Scientist: The target is dephospho-CoA kinase: MMLIGLTGGIASGKSLVAEELKRLGAHLIDADEIAREVVKRGLPAYNEIVKEFGEKILNPDKTINRKVLGNIVFSNTELRRRLERITHPKIRKKIDKYIKEIKGRNPDAIIVVDAVG

The starting antibody Fv, numbered sequentially along each chain, is: VH: EVQLQESGPSLVKPSQTLSLTCSVTGDSVTVDYWSWIRKFPGNKLEYMGYIDDDGDTYYHPSLKSRISITRDTSKNQHYLQLSSVTTEDTATYYCANYNGEYWGEGTLVTVSA VL: DIVLTQSPATLSVTPGDSVSLSCRASQSVGSLLHWYQQKSHESPRLLIKYANELESGIPSRFSGSGSGTDFTLSINSVETEDFGMYFCQQYYGNGLTFGGGTKLEIK

Computed backbone of the complex, before any changes:
Amino acid sequence: MMLIGLTGGIASGKSLVAEELKRLGAHLIDADEIAREVVKRGLPAYNEIVKEFGEKILNPDKTINRKVLGNIVFSNTELRRRLERITHPKIRKKIDKYIKEIKGRNPDAIIVVDAVG
Amino acid sequence: EVQLQESGPSLVKPSQTLSLTCSVTGDSVTVDYWSWIRKFPGNKLEYMGYIDDDGDTYYHPSLKSRISITRDTSKNQHYLQLSSVTTEDTATYYCANYNGEYWGEGTLVTVSA
Amino acid sequence: DIVLTQSPATLSVTPGDSVSLSCRASQSVGSLLHWYQQKSHESPRLLIKYANELESGIPSRFSGSGSGTDFTLSINSVETEDFGMYFCQQYYGNGLTFGGGTKLEIK
């Protein structure tokens, strides 16, 4: 098994690298998609985020407005750390779970974890 | 439609371990978190804890030394164990999803000598 | 733990009356509060989530309002099927505690 971590923003050409690796048979794990999954409305992480940041971060349908939340934590390191304490443990566990599942099906798999900043 | 059903003994002796099973059937059973709640005589509800889709648990602090929630994803079942029971644990036990949208029928467990 | 105090403990009404049930939290819970109905010999039934969002399949005579510490469940024109217990539950703090309930009974 080979585990590759991709870092950097989408505009950095990372999508081209990820797509080429996928064409060569690599399995792509999208960390941003996992982050969205763990904070779905009605899950414990969602409730904690609403508790910490207030309802101002919500869309009209009460889903999390990621742009508003992102702007709040963009230049505030303490608030960013609070958000990370809520989300990163669960995101990390899901990534590890997906890696384990892929390895179980293909021990020689090349796995790419796309860590969107 | 999601359906939940509790099963287990209706009578448990003091100091023993209460063990219950929740069976989940229907569409979309794999992505939710699963809770145990109990209702005491006198209509008081107590949230006991949950297990998430990764097998991590949350337990109410008052129960943390006595409670265990586990799951078997291949059977779509989750389990409650409550150790060292007393007559104060006599209640109707429910399983539910985390947000309370789906509940089992409940099972009365009596703790009596 | 966050304590939820429901009042009144019992509310006696005639079918057709409109009623309001109160849930007061010992500290702010934002809008992270749900309302349940439990009829005799039945499981709890989710009515209102996040203080004011009516659950799918619940009659529109039910509505919720409030935020922070004071929450209200309203039933417009009570029907005979509405008699039973009503509970609030908070999702803000540890414990995910329930209120003590309000019994809605026929007068």
């Amino acid at each position: 098994m080979m585990l590759i971590g991709l870092t950097g923003g989408i505009a950095s050409g990372k999508s081209l690298v990820a797509e080429e690796l996928k064409r060569l048979g690599a399995h792509l794990i999208d960390a941003d998609e996992i982050a969205r999954e763990v904070v779905k409305r009605g899950l414990p992480a969602y409730n904690e985020i609403v508790k910490e940041f207030g309802e101002k971060i919500l869309n009209p349908d009460k889903t999390i407005n990621r742009k508003v939340l992102g702007n709040i934590v963009f230049s505030n390191t303490e608030l960013r750390r609070r958000l990370e304490r809520i989300t990163h443990p669960k995101i990390r566990k899901k990534i590890d779970k997906y890696i384990k599942e892929i390895k179980g099906r293909n021990p020689d798999a090349i796995i790419v974890v796309d860590a969107v900043g | 439609e999601v359906q939940l059903q509790e099963s287990g003994p209706s009578l448990v002796k003091p100091s023993q371990t209460l063990s219950l099973t929740c069976s989940v059937t229907g569409d979309s059973v794999t992505v939710d978190y699963w809770s145990w709640i109990r209702k005491f005589p006198g209509n008081k509800l107590e949230y006991m804890g949950y297990i998430d889709d990764d097998g991590d648990t949350y337990y109410h602090p008052s129960l943390k030394s006595r409670i265990s929630i586990t799951r078997d994803t291949s059977k779509n079942q989750h389990y409650l164990q409550l150790s060292s029971v007393t007559t104060e644990d006599t209640a109707t036990y429910y399983c539910a999803n985390y947000n309370g949208e789906y509940w089992g029928e409940g099972t009365l467990v009596t703790v009596s000598a | 733990d966050i304590v939820l105090t429901q009042s009144p403990a019992t509310l006696s009404v005639t079918p057709g009356d409109s009623v309001s049930l109160s849930c007061r939290a010992s500290q702010s819970v934002g809008s992270l509060l749900h309302w349940y109905q439990q009829k005799s010999h039945e499981s709890p039934r989710l009515l209102i989530k996040y203080a004011n969002e009516l659950e799918s399949g619940i009659p529109s005579r039910f509505s919720g309002s409030g935020s922070g510490t004071d929450f209200t469940l309203s039933i417009n024109s009570v029907e005979t099927e509405d008699f039973g217990m009503y509970f609030c539950q908070q999702y803000y703090g540890n414990g995910l505690t329930f209120g003590g309930g309000t019994k809605l009974e026929i007068k």

Colleague: All structures and binding outcomes here are computed predictions, not assay results.

Scientist: What's the binding outcome of light Y92R?

Colleague: A predicted reduction. In CDR-L3, the tyrosine rests against target K51. Arginine puts a positive charge near that lysine, which may explain why the complex can't be placed reliably. The starting sequence remains the working design.

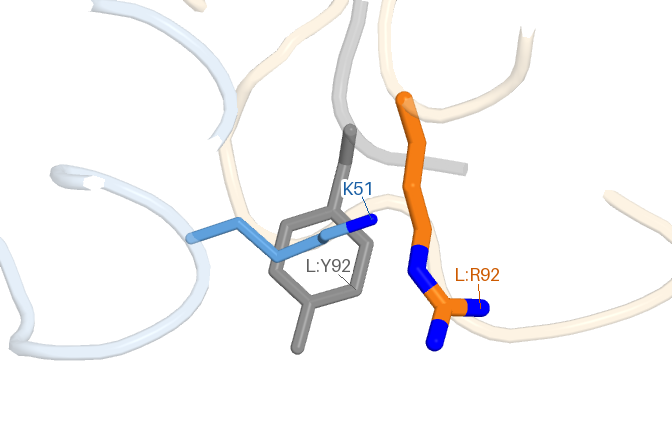
Light Y92R beside target K51, with the old side chain gray, the new one orange and the target blue. The close-ups each come from a single predicted structure, whose polar contacts are dashed; the text follows the consensus of the predictions, so the two can differ.

Scientist: Should heavy D53L go into the affinity-maturation round?

Colleague: No, it's predicted to undermine binding. This CDR-H2 aspartate forms a salt bridge with target K94 and a backbone hydrogen bond to target K97. Leucine has no charge to offer these lysines, and the binding pose becomes uncertain.

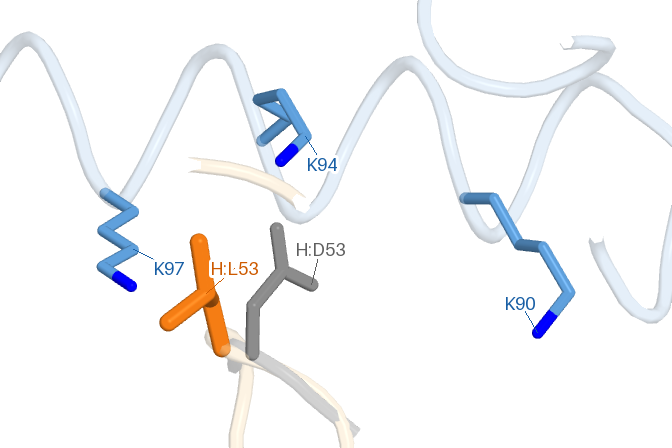
Heavy D53L with target K90, K94 and K97.

Scientist: What does heavy Y33K do to affinity?

Colleague: Reduces it, by prediction. The CDR-H1 tyrosine lies against target L43 and P44. Lysine gives no dependable pose, perhaps because a flexible, charged chain covers that nonpolar patch poorly.

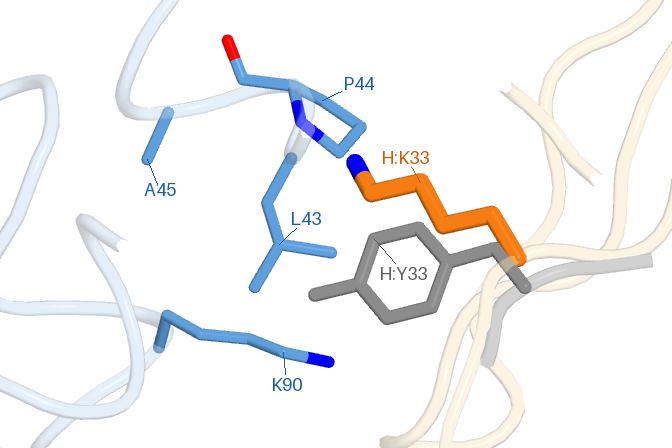
Heavy Y33K, laid onto the earlier design's pose, with target L43, P44, A45 and K90.

Scientist: Is heavy D52R with light Y92A an upgrade?

Colleague: No, a predicted downgrade, with no clear pose. Arginine reverses the charge that pairs with target K90, while alanine removes the ring against target K51. Either could be responsible.

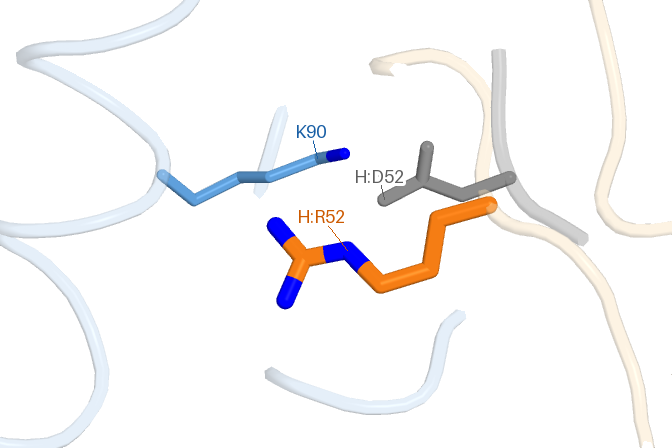
Heavy D52R, laid onto the earlier design's pose, with target K90.

Scientist: Does light Y92L raise, lower or preserve binding?

Colleague: It raises predicted binding and joins the working design. Leucine still leans on target K51. Light Y91 gains a backbone hydrogen bond to target N47, though light Y50 loses touch with target Y46. A compact nonpolar group may suit the lysine's hydrocarbon stem better than a ring or a positive charge does.

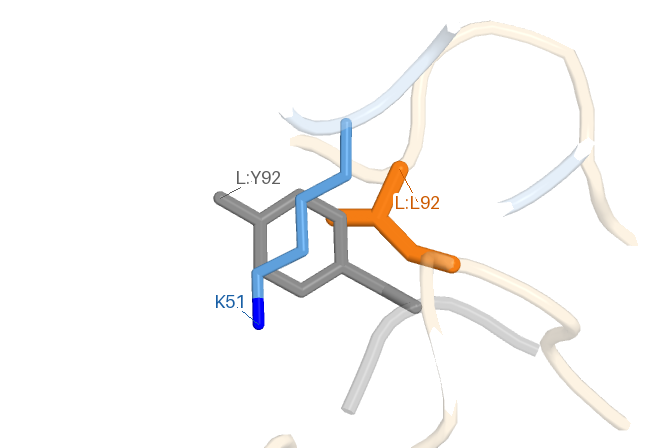
Light Y92L with target K51.

Scientist: What's the outcome of heavy Y33W?

Colleague: A large predicted reduction. Tyrosine's fit against target L43 and P44 gives way to an unresolved pose. Tryptophan may be too bulky, and since lysine also fares worse, both shape and chemistry seem to matter.

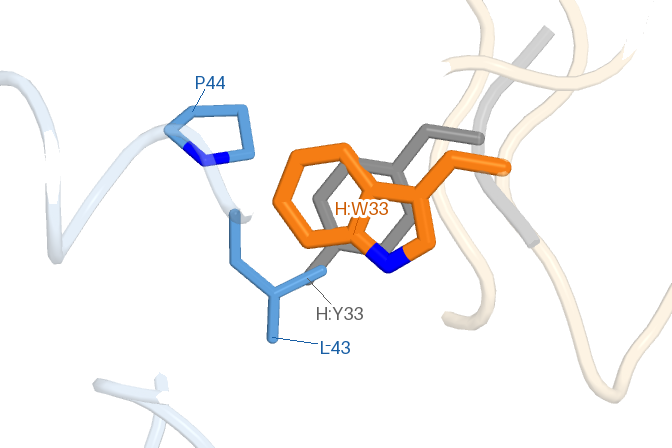
Heavy Y33W with target L43 and P44.

Scientist: Should light L32H go forward?

Colleague: No, it seems to weaken binding in the model. This CDR-L1 leucine nestles against target N47 and V50. Histidine leaves the pose in doubt, possibly because a flat, polar ring matches the valine poorly.

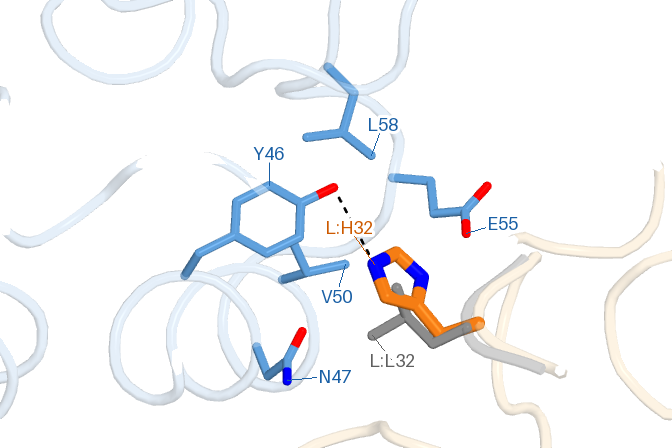
Light L32H with target Y46, N47, V50, E55 and L58.

Scientist: What do light G30N and S31P together do to affinity?

Colleague: They raise predicted affinity greatly, and both enter the working design. Light G30 only grazes target E55, whereas asparagine packs against it and forms a hydrogen bond. Proline gives up serine's hydrogen bonds to E55, keeps its contact with target K62 and adds target L58. Light Y50 and E53 now reach K62 too, and light L92 meets target V50. This step alone can't divide the credit.

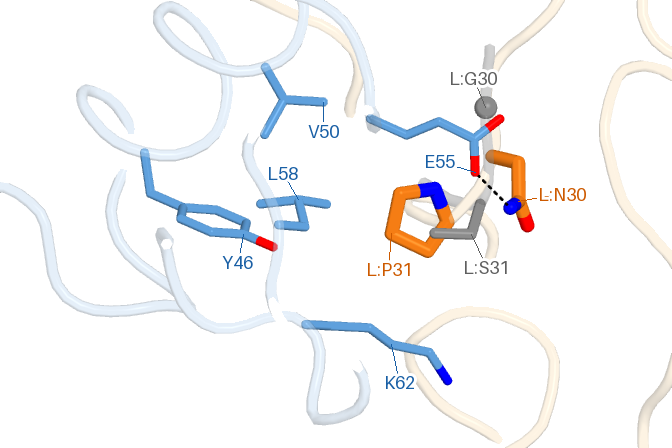
Light G30N and S31P with target Y46, V50, E55, L58 and K62.

Scientist: Is light Y91M an upgrade?

Colleague: Yes, a predicted upgrade, so it's carried forward. Both residues bond to target N47 through their backbone, and light N94 loses a hydrogen bond to target E48. The contacts don't explain the gain.

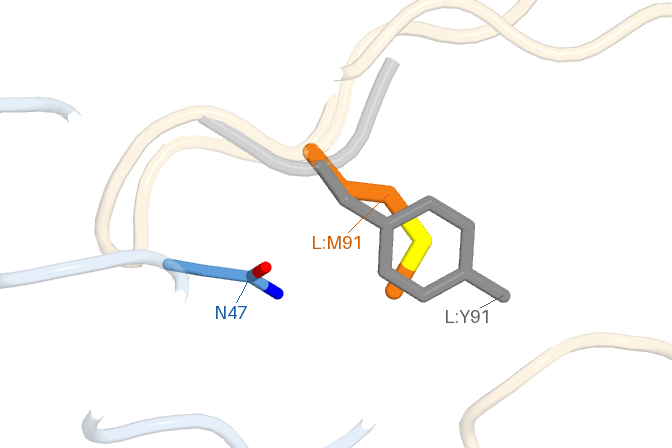
Light Y91M with target N47.

Scientist: Does reverting with light P31S raise, lower or preserve binding?

Colleague: It lowers predicted binding, so proline stays. Serine recovers its hydrogen bonds to target E55, but the packing on target L58 and K62 goes, as does light N30's bond to E55. A few new contacts elsewhere don't compensate. Proline therefore contributes in its own right, perhaps through packing and by stiffening the loop.

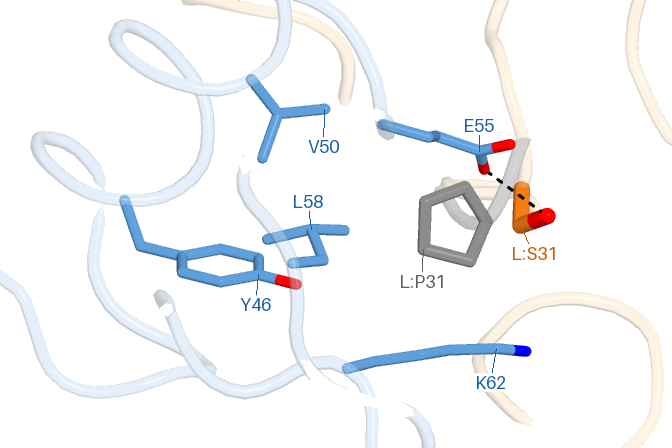
Light P31S with target Y46, V50, E55, L58 and K62.

Scientist: What's the outcome of heavy D56E?

Colleague: No meaningful predicted shift. Both acids lie against target K93 and form a salt bridge with it, so the extra length seems tolerated. The working design keeps aspartate.

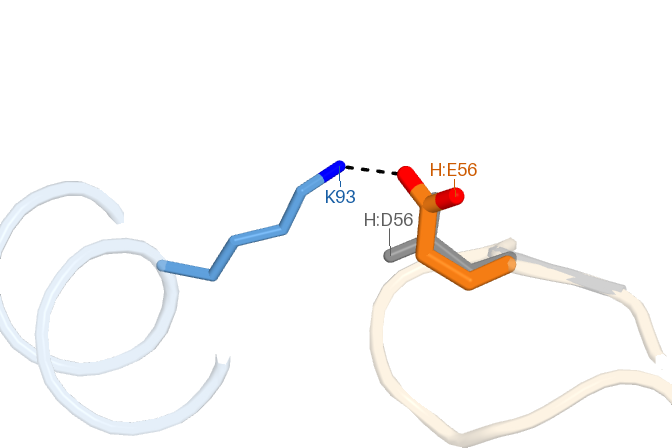
Heavy D56E with target K93.

Scientist: Should heavy N99D go into the maturation round?

Colleague: No, it's expected to undermine binding severely. The CDR-H3 asparagine sits against target G42 and hydrogen-bonds to its backbone, while aspartate hardly reaches it. Heavy D54 also loses its salt bridge to target K94. Aspartate can't donate a side-chain hydrogen bond, and its charge may be unwelcome near a backbone carbonyl.

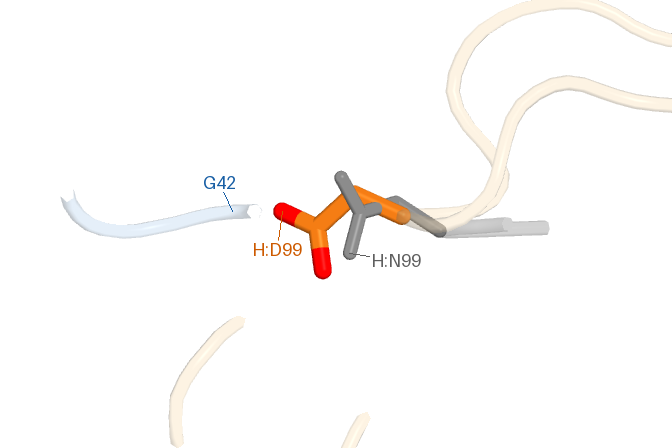
Heavy N99D with target G42.

Scientist: What do heavy D56G and light L32F do to affinity?

Colleague: They cut predicted affinity sharply, leaving no trustworthy pose. Glycine removes the salt bridge to target K93, and phenylalanine may crowd the spot where leucine meets target Y46, N47 and V50. Their effects can't be separated.

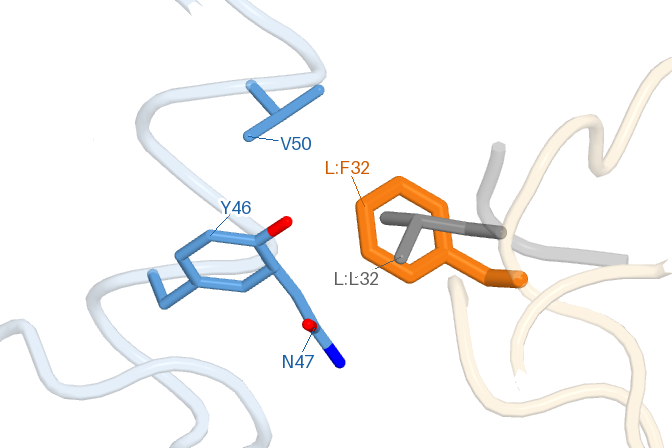
Light L32F with target Y46, N47 and V50.

Scientist: Is heavy N99G with light M91T an upgrade?

Colleague: More of a predicted sidegrade, and neither is kept. Glycine loses the hold on target G42, threonine retains the backbone bond to target N47, and heavy Y98 picks up target L43. Unless the mutations offset each other, the G42 bond is dispensable, which suggests that aspartate's trouble at heavy 99 is its charge.

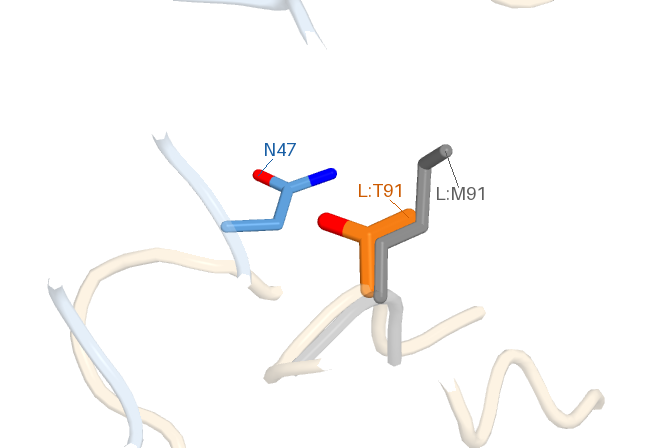
Light M91T with target N47.

Scientist: Does heavy Y50R raise, lower or preserve binding?

Colleague: It roughly preserves predicted binding, and tyrosine stays. Arginine covers target P44 as the ring does, although heavy D54's salt bridge to target K94 and heavy D56's packing on target K93 disappear. This CDR-H2 position apparently needn't be aromatic.

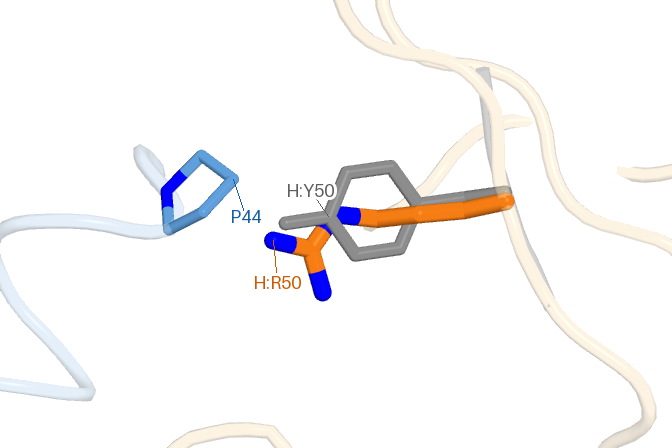
Heavy Y50R with target P44.

Scientist: What's the outcome of heavy Y98N with light N30D?

Colleague: A predicted reduction, so neither is adopted. Heavy Y98 rests on target P44 and hydrogen-bonds to target N47, whereas asparagine just brushes target G42 and N47. Light D30 replaces a hydrogen bond to target E55 with a like charge beside it. Heavy N99's contacts and light E53's bridge to target K62 also go, while new salt bridges form in CDR-H2. Either mutation could account for the decline.

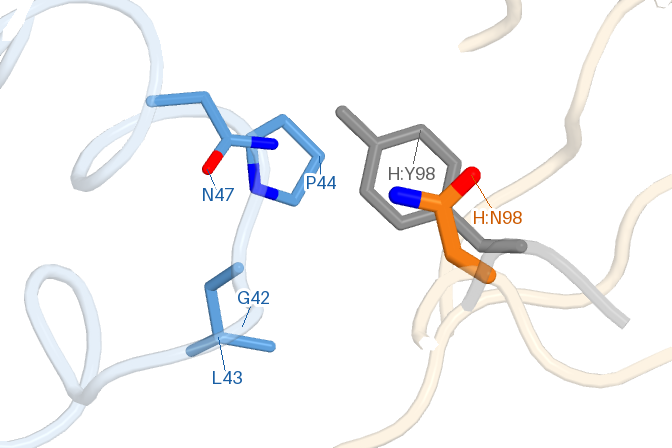
Heavy Y98N with target G42, L43, P44 and N47.

Scientist: Which design comes out best?

Colleague: The one with light G30N, S31P, Y91M and Y92L and an unchanged heavy chain. It's predicted to bind far better than the start, with a confidently modelled interface: VH: EVQLQESGPSLVKPSQTLSLTCSVTGDSVTVDYWSWIRKFPGNKLEYMGYIDDDGDTYYHPSLKSRISITRDTSKNQHYLQLSSVTTEDTATYYCANYNGEYWGEGTLVTVSA VL: DIVLTQSPATLSVTPGDSVSLSCRASQSVNPLLHWYQQKSHESPRLLIKYANELESGIPSRFSGSGSGTDFTLSINSVETEDFGMYFCQQMLGNGLTFGGGTKLEIK

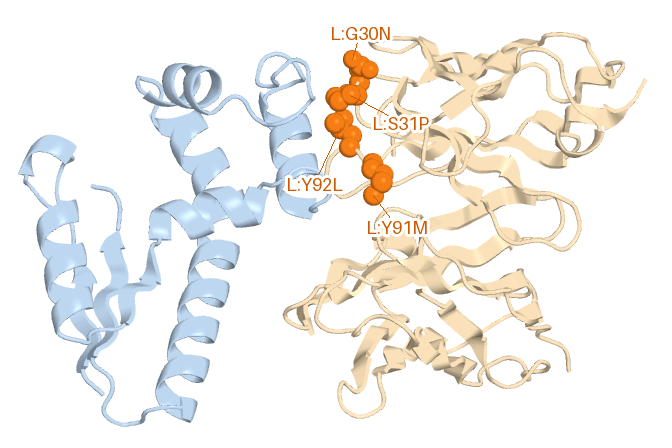
The final complex, with the target pale blue, the binder pale orange and the side chains that differ from the start as orange spheres.

Scientist: So what does this target want from a binder?

Colleague: The predictions favor acids facing its positive residues: heavy D53 and D54 at target K94, either acid at heavy 56 for target K93, and light E53 at target R41 and K62. Around target L43, P44 and N47, they favor heavy Y33 and probably heavy Y98.

On the light chain, they favor moderately sized nonpolar residues: P31 against target L58 and K62, L32 against target Y46, N47 and V50, and L92 against target V50 and K51. Neutral light N30 appears to suit target E55. Light 91 binds target N47 through its backbone, with methionine preferred to tyrosine.

They disfavor leucine at heavy 53, lysine or tryptophan at heavy 33, aspartate at heavy 99, arginine at light 92 and histidine at light 32. Arginine at heavy 52, glycine at heavy 56, phenylalanine at light 32 and aspartate at light 30 are also suspect, though each appears only alongside another mutation.